# Fitting a minibinder to ribosomal protein bS6

An arginine, long and positively charged, stands beside a patch of hydrophobic strand residues on the target, small ribosomal subunit protein bS6 from Lentisphaerota. A 78-residue minibinder meets this surface mainly through its first and third helices.

Target sequence: MKKYEAVFILDIRRTDDEGAAFCKEFSELIASLGGTLESTTPMGRRQFTYEIDKRKAGIYFDFVFELETAKVKDIKEKYKLDERILRNLIVIYDRPAATENAPVALNME

Starting binder: GLFIEFDPDNKVFRIRLPGQEEEEAVDVSYRDALAFALQLQGNKKAIKEAIENLEKQDSPEAKYMLRIFKILEKELNQ

Folding the sequences together gives this model.
Amino acid sequence: MKKYEAVFILDIRRTDDEGAAFCKEFSELIASLGGTLESTTPMGRRQFTYEIDKRKAGIYFDFVFELETAKVKDIKEKYKLDERILRNLIVIYDRPAATENAPVALNME
Amino acid sequence: GLFIEFDPDNKVFRIRLPGQEEEEAVDVSYRDALAFALQLQGNKKAIKEAIENLEKQDSPEAKYMLRIFKILEKELNQ
Repeated sequence: MKKYEAVFILDIRRTDDEGAAFCKEFSELIASLGGTLESTTPMGRRQFTYEIDKRKAGIYFDFVFELETAKVKDIKEKYKLDERILRNLIVIYDRPAATENAPVALNME
Repeated sequence: GLFIEFDPDNKVFRIRLPGQEEEEAVDVSYRDALAFALQLQGNKKAIKEAIENLEKQDSPEAKYMLRIFKILEKELNQ
């Protein structure tokens, strides 16, 4: 078991519920893999500085979860062909204390 | 070139894009900086510039962001 952070960019052209279904599915996936979802942070719709697949904006989500390291690849495989996902990145969650903040929605600005 | 640094006094990352003047740089949260890093996935030039910039910084926050860009760099070789 290690703690991970994942960031996903959803395609605004293929997302009609602001990502609600995706977030529910992600939570269920983590549970099915024997993990624990600790937080879901909606980061909102954001303009891209660098276009992704001819899109100029996307819907971002940040997830923090505990999972066995061997199971992280199953997340990547699950979403590899998912047309809703423009990009994702999963990293070990070991942030410095100065970056461990309240949920983004409470203190973004 | 691309410029990214951590400002420990204000606890924000400062990002300046290629071709921008210094006053056009923006201060962003960690999550905003992470969101920006994800936009650079697959962009070899930008990833290398970010790494070169972050390697010169000693703060734990800059070192953490450097690790993220090193992961993106490793993905380029796959």

That arginine is the target's R87. Every structure and binding outcome here is computed rather than measured. Each step mutates the current lead, meaning the best binder so far, and is judged against it.

## Step 1: R31E/L38R/L40F/P60Q

In binder helix 1, R31 forms a salt bridge with target D62, L38 sits against target V7, I9 and L89, and L40 touches target Y50. In helix 3, P60 meets target P96. Is R31E/L38R/L40F/P60Q a downgrade from the start?

Prediction: Yes, a severe one. No reliable bound arrangement emerges. Reversing the charge beside target D62 and putting arginine into a hydrophobic patch are plausible causes, though neither is isolated.

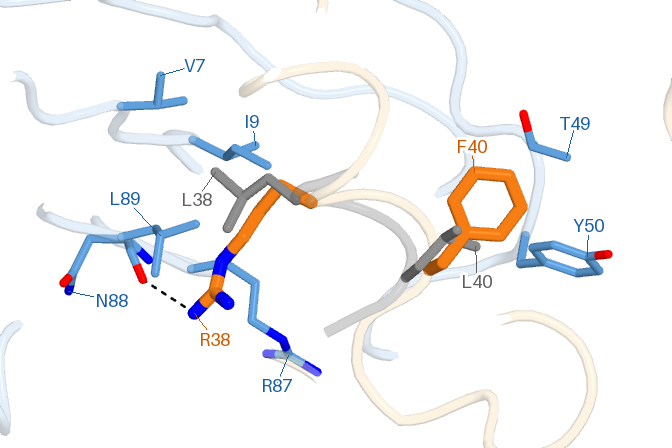
L38R and L40F near target V7, I9, Y50 and L89, with old side chains gray, new ones orange and target residues blue. In every panel, a dashed line is a polar contact in that particular model; the text goes by what most predictions agree on, which may be fewer bonds.

## Step 2: S29W/E61V

Binder loop residue S29 has no lasting target contact, while E61 in helix 3 touches target P96 and T99. What is the binding verdict on S29W/E61V?

Prediction: Indifferent, so the starting design stays. W29 reaches target P103 and L106, and V61 keeps the old partners. Small losses elsewhere may offset the added contact.

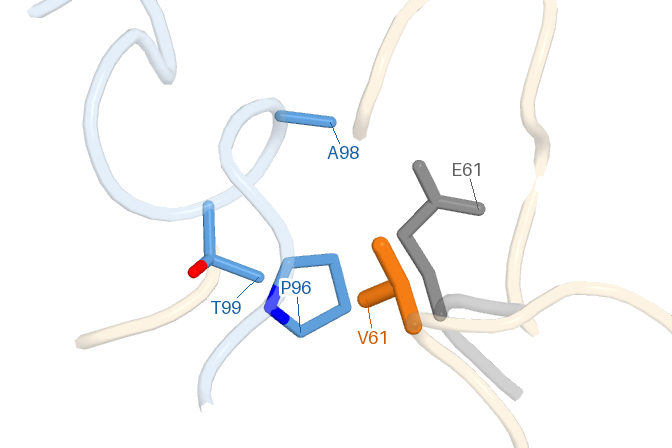
E61V beside target P96, A98 and T99.

## Step 3: L38V

Binder L38 rests against target V7, I9, R87, N88 and L89, and its backbone hydrogen-bonds to that arginine. Tighter or looser binding after L38V?

Prediction: Tighter, and this becomes the current lead. Valine keeps the same neighbours, although backbone hydrogen bonds to target R87 disappear. A compact hydrophobic side chain may fit this patch more comfortably.

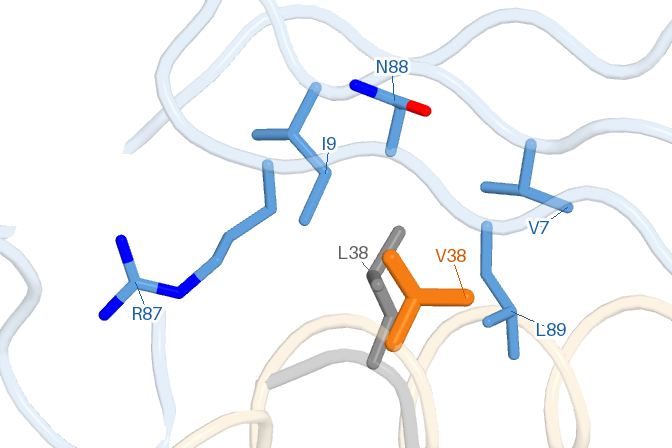
L38V among target V7, I9, R87, N88 and L89.

## Step 4: E23S/L72A

Binder E23 lies in a loop without a steady partner, and L72 in helix 3 touches target L89. Would binding suffer with E23S/L72A?

Prediction: No, it would improve, and both mutations are kept. A72 only grazes target L89, which binder I71 now contacts, and binder Q41 regains its backbone bond to target R87. Less bulk may let helix 3 settle, though E23S could also contribute.

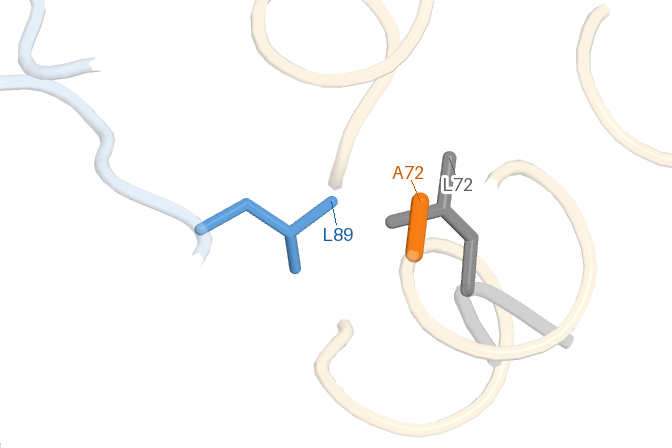
L72A beside target L89.

## Step 5: Q41N

Q41 in binder helix 1 lies against target R87 and hydrogen-bonds to the backbone of target N88. Is binding enhanced by Q41N?

Prediction: No, greatly diminished. Asparagine keeps the N88 bond but loses both packing and a backbone bond with R87. Being one carbon shorter, it probably cannot serve both target residues at once.

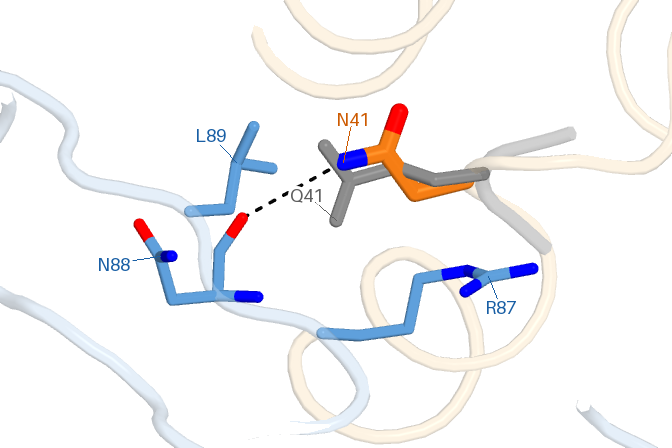
Q41N near target R87, N88 and L89.

## Step 6: F6Y/Q39E/Y64L/I68E

Binder F6, in strand 1, has no steady contact, and Q39 in helix 1 bonds to the target backbone at T49 and Y50. In helix 3, Y64 bonds to target I92 and D94, and I68 touches target V91. Should F6Y/Q39E/Y64L/I68E count as a downgrade?

Prediction: No, an upgrade, and all four carry forward. E39 and E68 preserve those contacts, Y6 brushes target T99, and L64 lies against target D94 and R95 without hydrogen bonds. Binder V28 and F36 gain target L106, and binder N43 gains target Y50. This wider contact may explain the improvement, but no single mutation can be credited.

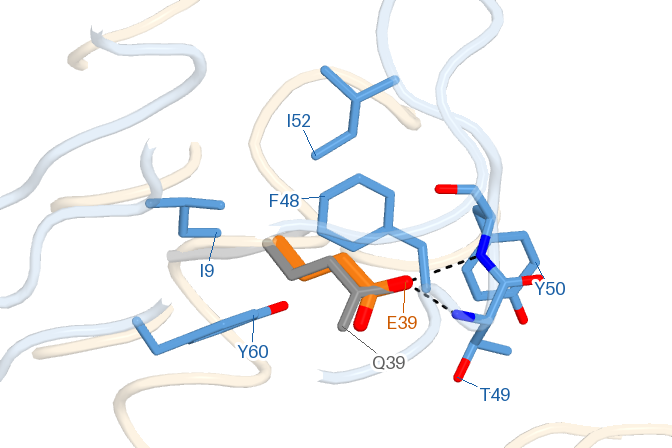
Q39E near target F48, T49, Y50 and Y60.

## Step 7: D32I/L40I/E61N/L64Y

In binder helix 1, D32 pairs with target R46 and L40 touches target Y50. In helix 3, E61 grazes target P96 and L64 meets target D94 and R95. What is the verdict on D32I/L40I/E61N/L64Y?

Prediction: No real change in binding, so the current lead stands. I32 trades the salt bridge for packing, I40 keeps its partner, N61 brushes target T99, and Y64 adds target P96. The salt bridge seems dispensable, at least in this combination.

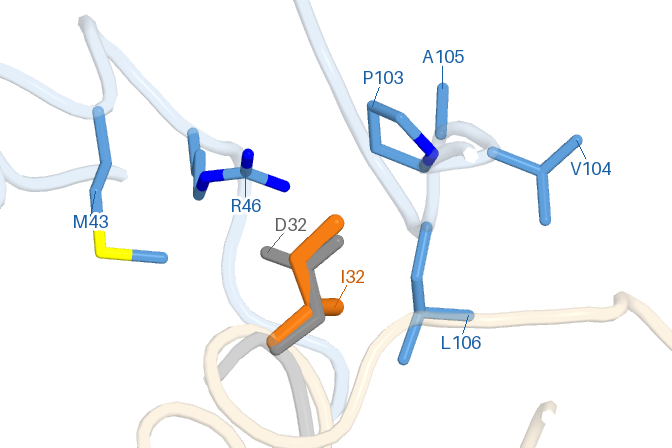
D32I near target M43, R46 and L106.

## Step 8: G42K

Binder G42, in the loop after helix 1, makes only glancing contact with target R87. Does G42K tighten or loosen binding?

Prediction: It loosens binding. Lysine brings its positive charge against target R87, and the binder loses contacts with target L106 and Y50. Repulsion may contribute, as may replacing a flexible glycine with something bulkier.

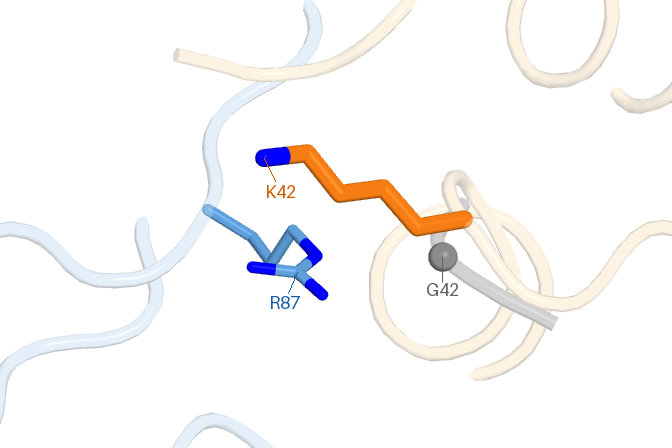
G42K beside target R87.

## Step 9: F36T

F36 in binder helix 1 leans on target L106. If F36T were made, would binding suffer?

Prediction: Yes, it would. Threonine finds no stable partner, and binder L17 loses target T49. The small polar side chain probably cannot span the gap that the ring fills.

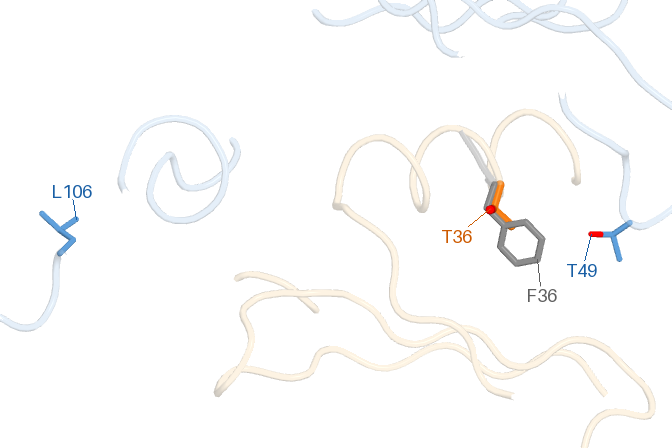
F36T near target T49 and L106.

## Step 10: E21S/R31L/A33M/E68I

Binder E21, in a loop, and A33, in helix 1, lack steady contacts. Binder R31 touches target T41 and M43 and pairs with target D62, while binder E68 meets target V91. Does E21S/R31L/A33M/E68I enhance binding?

Prediction: No, it diminishes it. L31 still touches target M43 and D62 but loses T41 and the salt bridge. S21 and M33 gain no partners, and I68 keeps target V91. The missing charge pair is a likely cause, though it is not tested alone.

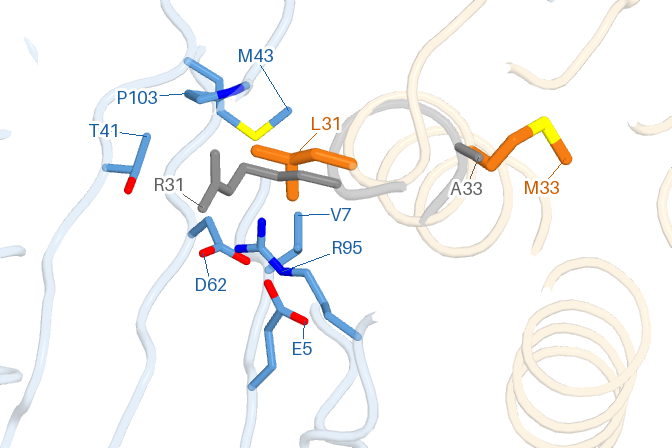
R31L and A33M near target T41, M43, D62 and R95.

## Step 11: I71Q/A72L

In binder helix 3, I71 covers target L89 and V91, and A72 now also rests on that leucine. Is I71Q/A72L a downgrade from the current lead?

Prediction: Yes, a downgrade. L72 keeps target L89, but Q71 has no lasting contact, and binder E75 loses its salt bridge to target K76. Polarity at 71 and renewed bulk at 72 could each unsettle the helix.

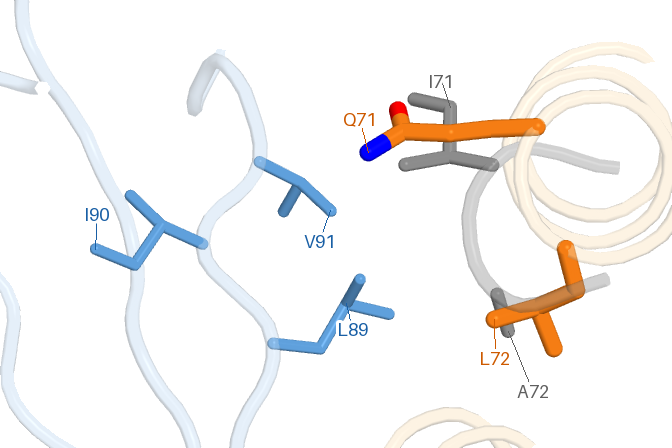
I71Q and A72L near target L89, I90 and V91.

## Step 12: V12F/E39V/Q41L/E68M

Binder V12, in strand 2, touches target A102, and binder E68 touches target V91. Binder E39 and Q41 hydrogen-bond to the target backbone. What is the binding verdict on V12F/E39V/Q41L/E68M?

Prediction: Unfavorable, with much weaker binding. F12 shifts to target P103 and M68 keeps target V91. V39 and L41 still pack, but their nonpolar side chains cannot bond to the backbone of target T49, Y50 and N88. That loss may explain much of the combined effect.

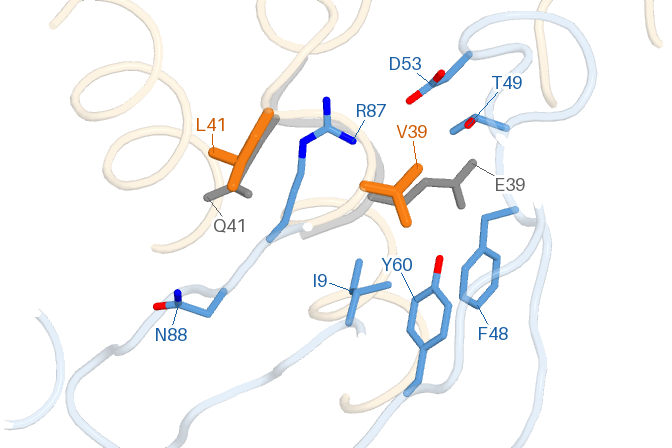
E39V and Q41L near target F48, T49, Y60, R87 and N88.

## Step 13: Y30L

Y30 in binder helix 1 lies against target R95 and T99, sharing a backbone-to-backbone hydrogen bond with the latter. Tighter or looser after Y30L?

Prediction: Far looser. Leucine keeps target R95 but loses T99, and binder L34, I71 and A72 lose contacts on the target's strands. The aromatic ring may help position the whole interface.

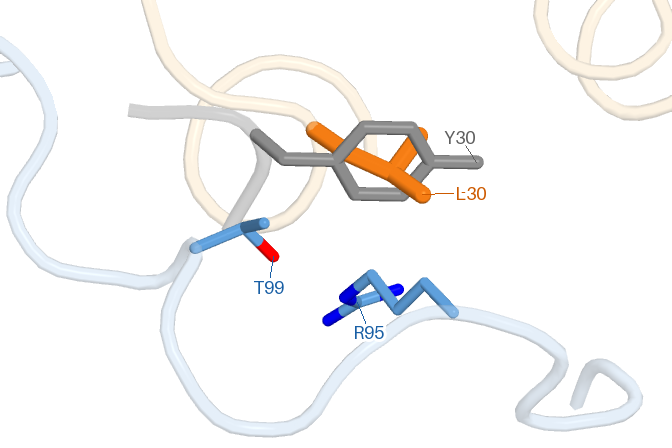
Y30L beside target R95 and T99.

## Step 14: F13Y/G42K

Binder F13, in strand 2, has no regular target partner, and G42 skims target R87. Would F13Y/G42K hurt binding?

Prediction: Yes, binding would suffer. Y13 adds no contact, and K42 again sits against the like-charged target R87. Since G42K alone also loses ground, it is the likelier cause.

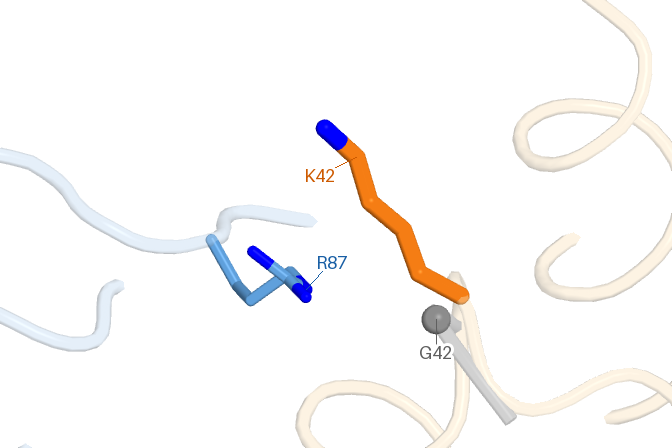
G42K next to target R87.

## Step 15: E68W

E68 in binder helix 3 rests on target V91. Is binding enhanced by E68W?

Prediction: No, sharply diminished. Tryptophan keeps target V91 and adds target E5, but binder A72 loses target L89 and binder F36 loses target L106. The large ring may wedge the surfaces out of alignment.

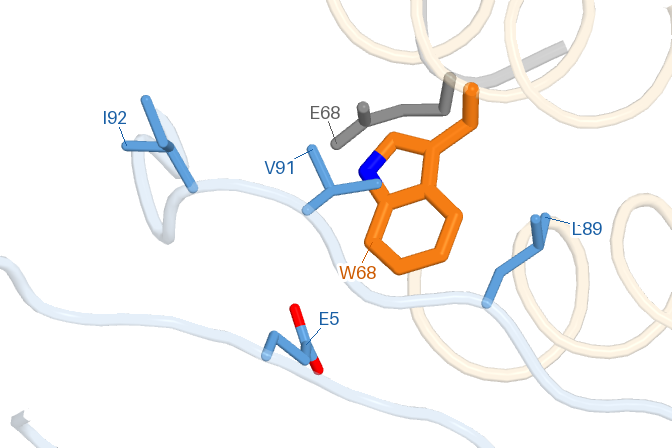
E68W among target E5, L89, V91 and I92.

## Step 16: G42L

Binder G42 has no side chain and scarcely reaches target R87. Should the uncharged replacement G42L be considered a downgrade?

Prediction: Yes, and the current lead stays. Leucine lies against target R87 with no other contact changes, so the contacts do not explain the decline. Since lysine also fares worse, the loop may need glycine's small size or backbone freedom, whatever the charge.

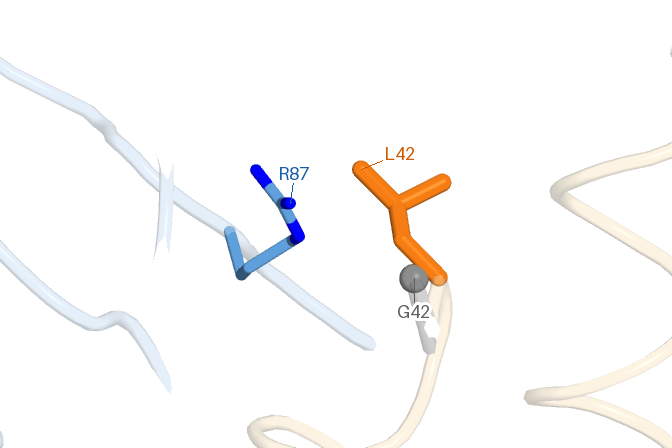
G42L beside target R87.

## The resulting binder

The best design comes from step 6 and carries F6Y/E23S/L38V/Q39E/Y64L/I68E/L72A. It is predicted to bind far better than the start, with a confidently modelled interface.

Final binder: GLFIEYDPDNKVFRIRLPGQEESEAVDVSYRDALAFAVELQGNKKAIKEAIENLEKQDSPEAKLMLREFKIAEKELNQ

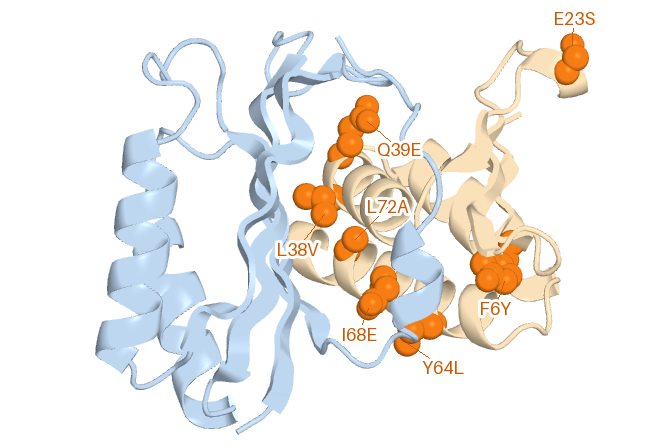
The final complex, with the target pale blue, the binder pale orange and side chains that differ from the start as orange spheres.

## What this target wants

Binder helix 1 carries much of the interface. There the predictions favor an aromatic Y30 against target R95 and T99, a compact V38 on the hydrophobic patch, and F36 reaching target L106. They favor glutamine at 41, long enough to engage target R87 and N88, followed by glycine at 42.

Grouped mutations give more tentative support to binder R31 opposite target D62, and to glutamate or glutamine at 39 for bonding to the target backbone. In helix 3, they point to a hydrophobic I71 and a small A72 over target L89.

The predictions argue against shortening binder residues 30, 36 or 41, making both 39 and 41 nonpolar, putting lysine or leucine at 42, and placing tryptophan at 68. On this surface, an added contact is no guarantee of better predicted binding.